Designing a minibinder against glycine cleavage system H protein

The starting design is a helical minibinder of 69 residues, and its target is the glycine cleavage system H protein of Penicillium malachiteum.

Target sequence: MASVARAFRPIASRALAQQPVAPIYRATPAFRFPRGTRSFSQSPLAQLKKYTESHEWIELAEGGKTAKIGITDYAAKSLGDVVFVELPEEGLEISAGEPVGAVESVKSASDVLSPVAGTVIRGNAVLEDNAKTINSSPEAEGWIAEIEVSDAAEIDALLDEAAYLETIDGEH

Starting binder: QSYRQMMRKLMGPFVRLVRDVRMAYGERFTLEVAEAHIRDFYRNSPEARVPLSDQELTEIARKVYEMFQ

This is the structural model for those sequences.
Amino acid sequence: MASVARAFRPIASRALAQQPVAPIYRATPAFRFPRGTRSFSQSPLAQLKKYTESHEWIELAEGGKTAKIGITDYAAKSLGDVVFVELPEEGLEISAGEPVGAVESVKSASDVLSPVAGTVIRGNAVLEDNAKTINSSPEAEGWIAEIEVSDAAEIDALLDEAAYLETIDGEH
Amino acid sequence: QSYRQMMRKLMGPFVRLVRDVRMAYGERFTLEVAEAHIRDFYRNSPEARVPLSDQELTEIARKVYEMFQ
């Protein structure tokens, strides 16, 4: 067991844990990584989206206090042509799982549930006149709501992209 | 602010209604059909607690109809 654990782990665990490269901070020999591939490094929270099983994404901004929410590309494709987006009221206090908006398409509709608790700062006013932005850029320009997050640690419990993709695998 | 927020809340039900009407009418779906259904829905629904003028209902109907063109 011990020898197997040794052969099993040493190279892989060390190398694996440390191979994604380039923090600000892309050190080559150690985890100094200011300049390597790790510098696309997934930043801390601000560079990664988190996902829900109900097909929302959330992305925390730099500073760790505000976040944008939208629907995933999978959800947008499932809806088809979006014709209207119900945006949230500013100042609305929401709990995790509460609706923060809705997306209406030619064939169906979907509520947009907030992944975490917070207070609405604003909806994306572009969507009032350009609802199809949800179809063309659902996970970037098609953000639906911006909130002030009550507890950013809630975001850590959400799905990362790989886990989310597994939940929709086979439903596509 | 309050008026605009109120209109945002009203538009969702109208959009959902007109989507259903469009699917039911097919090629016979027109602005006049959409408007008649919106006015009937408004008259008979809790959303009617927000007073809307005849002109406002006409404008809403046109706007919602155009969403599906």
């Amino acid at each position: 067991m011990a020898s197997v654990a040794r052969a099993f782990r040493p190279i892989a665990s060390r190398a694996l844990a440390q191979q994604p490269v380039a923090p600000i901070y892309r050190a080559t020999p150690a985890f100094r990584f200011p300049r390597g591939t790790r510098s696309f490094s997934q930043s801390p929270l601000a560079q990664l989206k988190k996902y829900t099983e109900s097909h929302e994404w959330i992305e925390l901004a730099e500073g760790g206090k505000t976040a944008k929410i939208g629907i995933t590309d999978y959800a947008a494709k499932s809806l088809g042509d979006v014709v209207f987006v119900e945006l949230p009221e500013e100042g609305l206090e929401i709990s995790a799982g509460e609706p923060v908006g809705a997306v209406e398409s030619v064939k169906s509709a979907s509520d947009v549930l907030s992944p975490v608790a917070g207070t609405v700062i604003r909806g994306n006013a572009v969507l009032e006149d350009n609802a199809k932005t949800i179809n063309s850029s659902p996970e970037a320009e098609g953000w639906i709501a911006e909130i002030e997050v009550s507890d950013a640690a809630e975001i850590d419990a959400l799905l990362d992209e790989a886990a989310y993709l597994e939940t929709i695998d086979g439903e596509h | 602010q309050s008026y605009r927020q109120m209109m945002r809340k009203l538009m969702g039900p109208f959009v959902r209604l007109v989507r259903d009407v469009r699917m039911a009418y097919g090629e016979r779906f027109t602005l006049e059909v959409a408007e008649a259904h919106i006015r009937d829905f408004y008259r008979n629904s809790p959303e009617a607690r927000v007073p809307l003028s005849d002109q406002e209902l006409t404008e809403i109907a046109r706007k919602v109809y155009e969403m599906f063109q």

Every structure and binding outcome here is computed, and none is measured.

The binder lays its first helix across strands and loops of the target. Binder Arg4 and Arg8 form salt bridges with target Glu128, while binder Gln5 and Lys9 meet target Glu89, the lysine through a salt bridge. Binder Met11 and Val15 rest on target Phe84. Binder Arg16 and Arg19 pair with target Glu104, and Arg19 also reaches the target loop from Val106 to Ser108. From the binder's third helix, Met67 touches target Phe84, and Phe68 touches target Val83 and Val106.

Each variant is built on the best design so far, the incumbent, and compared with it.

1. Which binds more strongly, the incumbent or a variant with M11S, V15R and F68T? Result: The incumbent, by a wide predicted margin. The variant finds no reliable pose. The original side chains cover target Phe84, Val83 and Val106, and polar or charged replacements probably suit this greasy surface poorly.

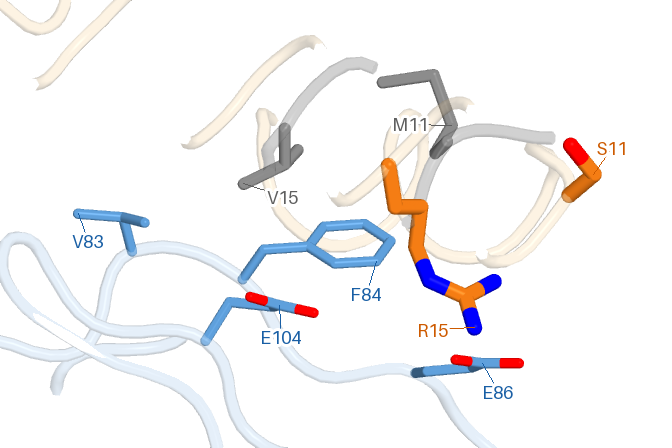
V15R and M11S on the earlier pose near target Val83, Phe84, Glu86 and Glu104, with old side chains gray, new ones orange and target residues blue. These views use one predicted model apiece and draw its polar contacts as dashes; only those that persist from model to model count as bonds in the text.

2. Would K9R, M67L and F68M make the complex more or less stable? Result: Less stable, in the prediction. Charge and hydrophobicity are preserved, yet no convincing pose emerges. Shape may matter where binder Met67 and Phe68 meet target Phe84, Val83 and Val106, though the three substitutions cannot be separated.

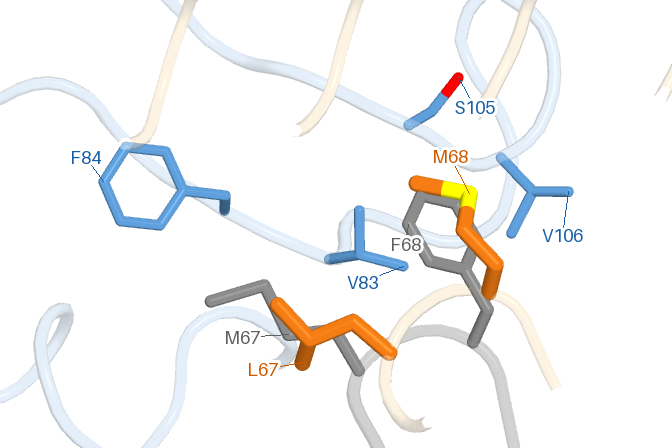
F68M and M67L beside target Val83, Phe84, Ser105 and Val106.

3. Should R16M, R19Q and R22K be kept or cut? Result: Cut; predicted binding worsens greatly. The model cannot place the variant with confidence. Binder Arg22 only grazes target Val106, so the likelier cost is neutralizing both arginines that pair with target Glu104.

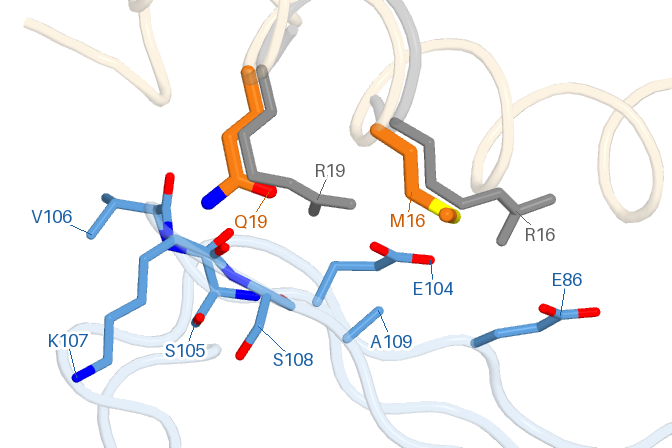
R19Q and R16M on the earlier pose, by target Glu86 and Glu104 through Ala109.

4. How do R19V, R22I and F68L look for binding? Result: Poor, with a steep predicted decline. No dependable pose remains. Valine cannot reproduce the salt bridge of binder Arg19 or its hydrogen bonds to the backbone of target Ser105 and Ser108. Leucine also removes the ring that lies against target Val83 and Val106.

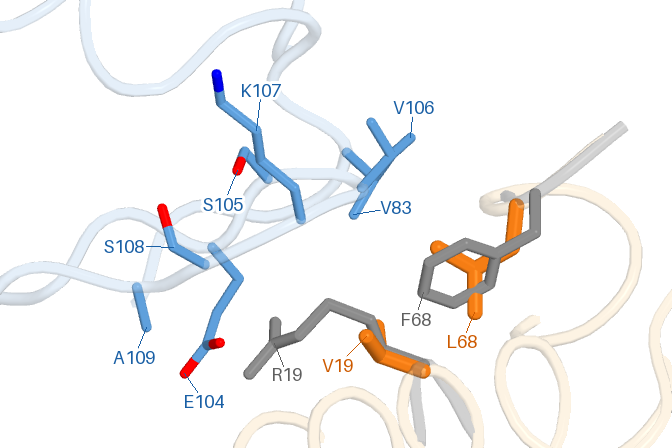
R19V and F68L on the earlier pose, by target Val83 and Glu104 through Ala109.

5. How does a variant with M11L, R19E and M67E rank against the incumbent? Result: Its predicted binding is far weaker. Its placement is uncertain. Binder Glu19 would face target Glu104 with a like charge, and binder Glu67 would bring an acid to target Phe84. Both plausibly hurt, obscuring any effect of the milder M11L.

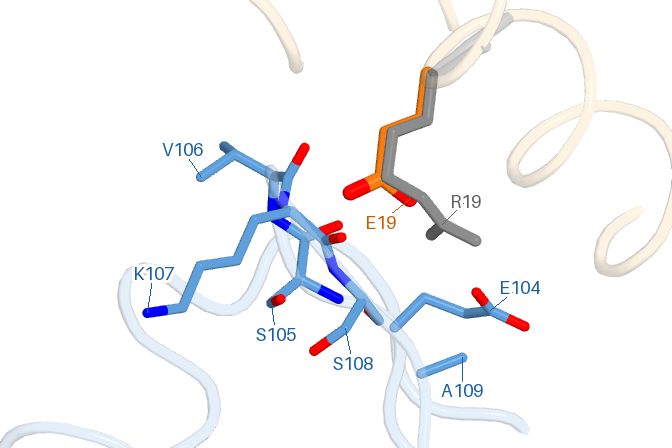
R19E on the earlier pose, by target Glu104 through Ala109.

6. What happens to the stability of the complex with R4F, V15I and R19P? Result: It is predicted to fall sharply. The variant has no trustworthy pose. The arginines that pair with target Glu128 and Glu104 are gone, and proline, lacking a backbone NH, may also distort the binder's first helix.

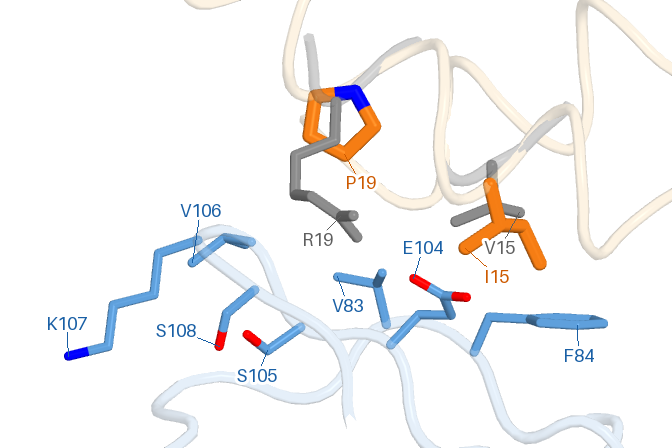
R19P and V15I on the earlier pose, by target Val83, Phe84 and Glu104 through Ser108.

7. What is the call on Q5Y, K9W and M11V? Result: Cut; computed binding worsens. The pose shifts. Binder Trp9 lies against target Leu87, Pro88 and Glu89 in place of the lysine's salt bridge, binder Tyr5 finds no lasting partner, and binder Val11 still meets target Phe84. The smaller valine may cover that ring less well, but the contacts do not settle the cause.

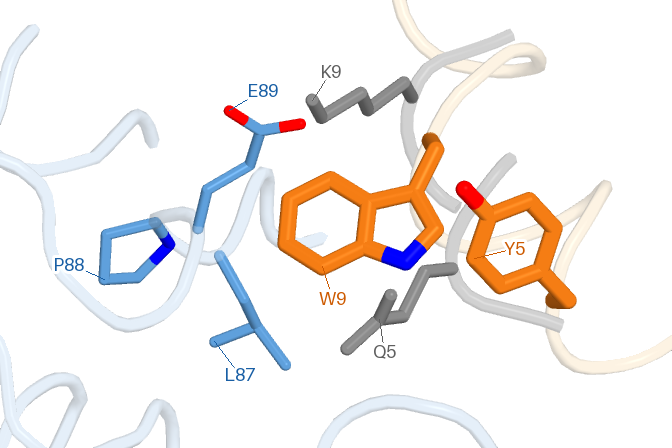
K9W and Q5Y near target Leu87, Pro88 and Glu89, with the old binder laid onto the new pose.

8. What is the outlook for R8F, K9N and R19A? Result: Poor; modelled binding deteriorates badly. No credible pose is found. The substitutions remove positive partners for target Glu128, Glu89 and Glu104 at once, probably weakening charge pairing along the binder's whole first helix.

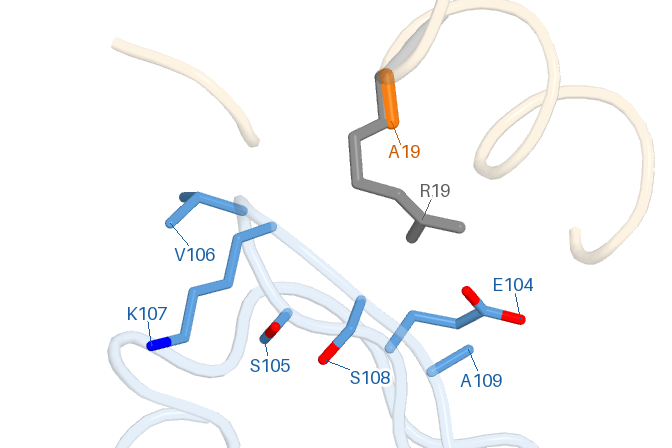
R19A on the earlier pose, by target Glu104 through Ala109.

9. Does the incumbent or a variant with R4V, R16M and R22I bind more tightly? Result: The incumbent appears much stronger in the prediction. The variant does not dock reliably, even with binder Arg19 intact. Losing the salt bridges from binder Arg4 to target Glu128 and from binder Arg16 to target Glu104 is a plausible cause.

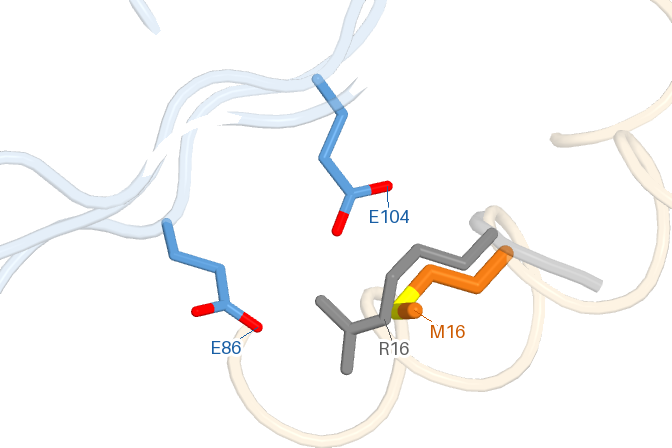
R16M beside target Glu86 and Glu104.

10. With R4Y, Q5I and V15T, is the complex more or less stable? Result: Much less stable, as modelled. The pose becomes doubtful. Tyrosine lacks the charge that pairs with target Glu128, isoleucine puts a hydrocarbon by target Glu89, and threonine brings a hydroxyl to target Phe84. Any of these could contribute.

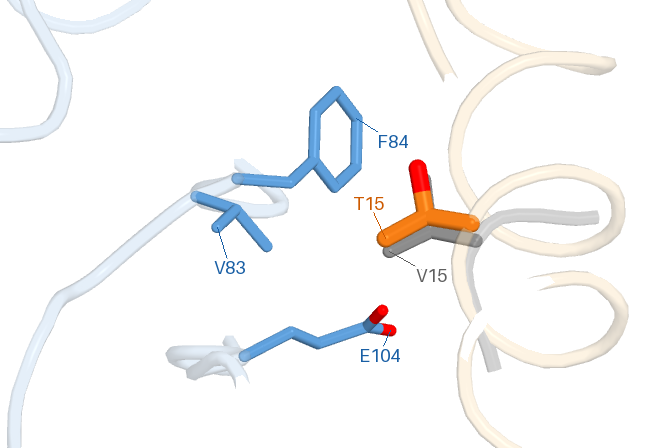
V15T beside target Val83, Phe84 and Glu104.

11. Keep, cut or indifferent on Q5L, K9Q and R19N? Result: Cut; binding is expected to worsen. In a shifted pose, binder Leu5 and Gln9 only brush target Glu89. Binder Asn19 keeps a hydrogen bond to the backbone of target Ser105 but loses the Glu104 salt bridge and the other loop contacts, probably because it is short and neutral.

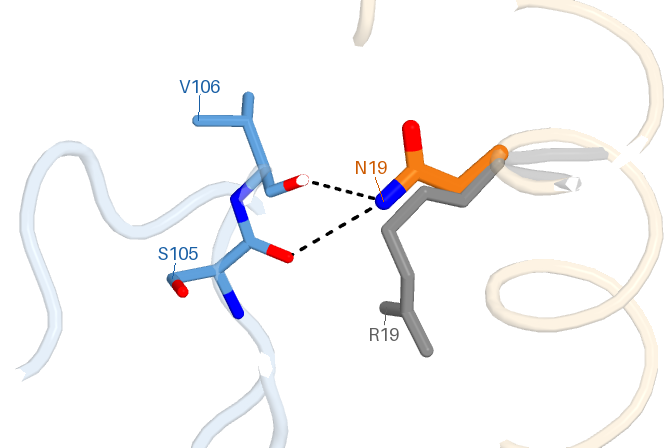
R19N near target Ser105 and Val106, with the old binder laid onto the new pose.

12. How do Q5R, K9R and Y25F look? Result: Unremarkable, with predicted binding about unchanged, so the incumbent stays. The binder shifts and its Met67 gains contact with target Val83. Binder Arg9 only skims target Glu89, while binder Arg5 and Phe25 have no consistent partner. A salt bridge to Glu89 therefore seems dispensable, and extra positive charge is no guarantee of a gain.

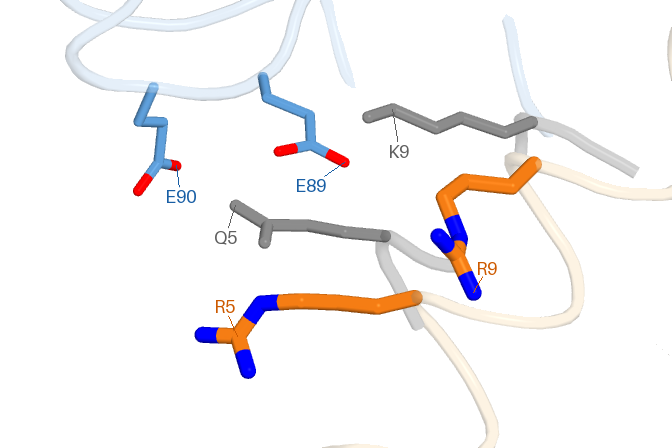
K9R and Q5R beside target Glu89 and Glu90.

13. Which binds more strongly, the incumbent or a variant with R4H, Q5Y and K9R? Result: The variant is predicted to be stronger and becomes the incumbent, carrying all three substitutions forward. The pose shifts. Binder His4 hydrogen-bonds to target Glu128 in place of the salt bridge, binder Arg9 keeps the charge pairing with target Glu89, and binder Tyr5 touches that glutamate lightly. Binder Arg16 now pairs with target Glu86 and Asp111 as well as Glu104. This seating may explain the gain, but no single substitution can be credited.

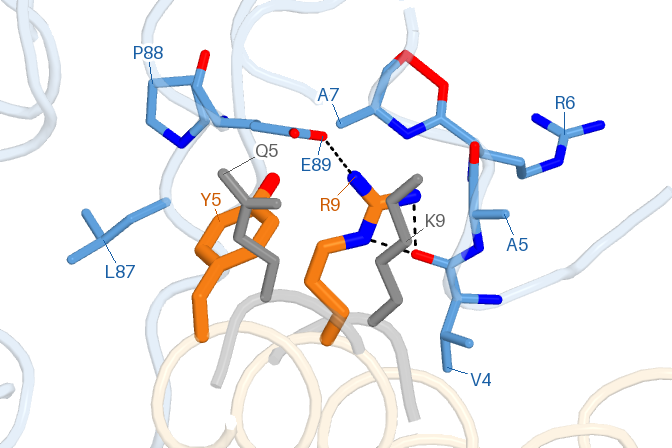
K9R and Q5Y with target Val4 through Ala7 and Leu87 through Glu89.

14. Would V15I, R16M and R19Y leave the complex more or less stable? Result: Far less stable, by prediction. No firm pose survives. Methionine and tyrosine cannot replace the binder arginines' salt bridges to the target's acidic cluster around Glu104, and isoleucine may crowd target Phe84.

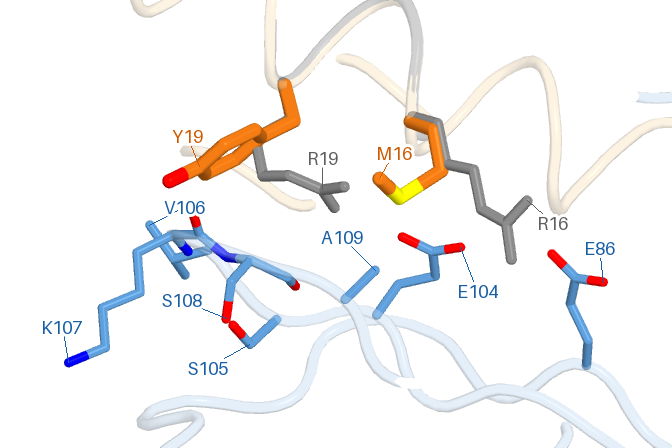
R19Y and R16M on the earlier pose, by target Glu86 and Glu104 through Ala109.

15. Are R9E, V15Y and F68W worth keeping? Result: Cut; computed binding worsens greatly. The variant cannot be placed securely. Binder Glu9 would turn attraction to target Glu89 into repulsion, and the larger rings may not fit against target Phe84, Val83 and Val106.

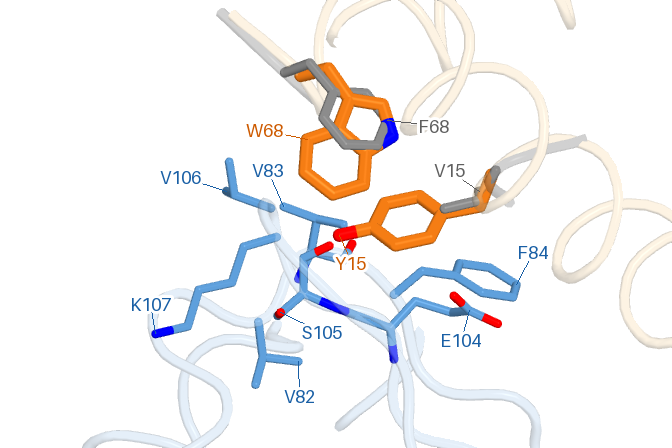
V15Y and F68W on the earlier pose, by target Val82 through Phe84 and Glu104 through Lys107.

16. How do H4K, P13L and E66G look for binding? Result: Promising, with a large predicted improvement, and all three enter the new incumbent. Binder Lys4 restores a salt bridge to target Glu128. Binder Leu13 grazes target Glu86, where proline made no regular contact, and binder position 66 still has no steady partner. As the pose shifts, binder Met67 leaves target Phe84 and binder Phe68 leaves target Val83. Removing a proline may steady the first helix, and removing a glutamate may ease repulsion from this acidic site, but neither effect is isolated.

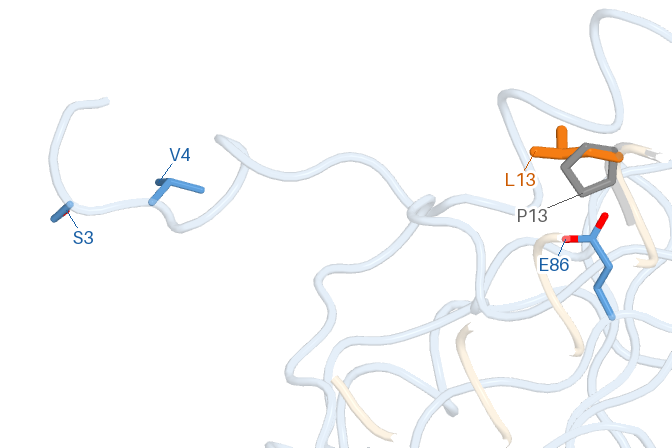
P13L with target Ser3, Val4 and Glu86.

The best design overall comes from variant 16 and differs from the start by R4K, Q5Y, K9R, P13L and E66G. Its predicted binding is far better, and its interface is modelled with confidence.

Final binder: QSYKYMMRRLMGLFVRLVRDVRMAYGERFTLEVAEAHIRDFYRNSPEARVPLSDQELTEIARKVYGMFQ

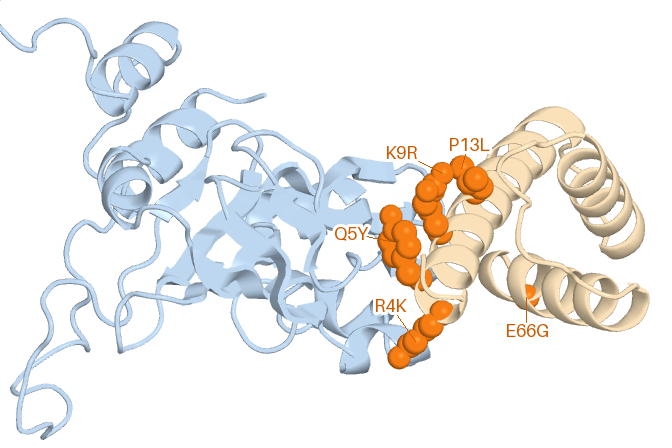
The whole final complex, with the target pale blue, the binder pale orange and side chains that differ from the start as orange spheres.

What does this target want from a binder? The predictions favor a helix with positive side chains on either side of a hydrophobic center, although every substitution is tested in company. Binder Arg16 and Arg19 pair with target Glu104, and Arg19 also hydrogen-bonds to the backbone of target Ser105 and Ser108. At the other end, binder position 4 favors a positive or hydrogen-bonding partner for target Glu128, with lysine in the best design. There, binder Arg8 lies against target Phe84, Leu87 and Glu128 and hydrogen-bonds to the backbone of target Val85 and Leu127.

In the center, the predictions favor binder Met11 and Val15 on target Phe84, flanked by binder Met67 on target Val83 and binder Phe68 on target Val106. Binder positions 5 and 9 seem more tolerant: in the final design Tyr5 rests on target Pro88 and Glu89, while Arg9 is no longer a main contact.

The predictions argue against replacing the binder arginines at 8, 16 and 19, putting hydrophobic residues at 4, pointing acids at the target's glutamates, or changing the size or polarity of the hydrophobic center.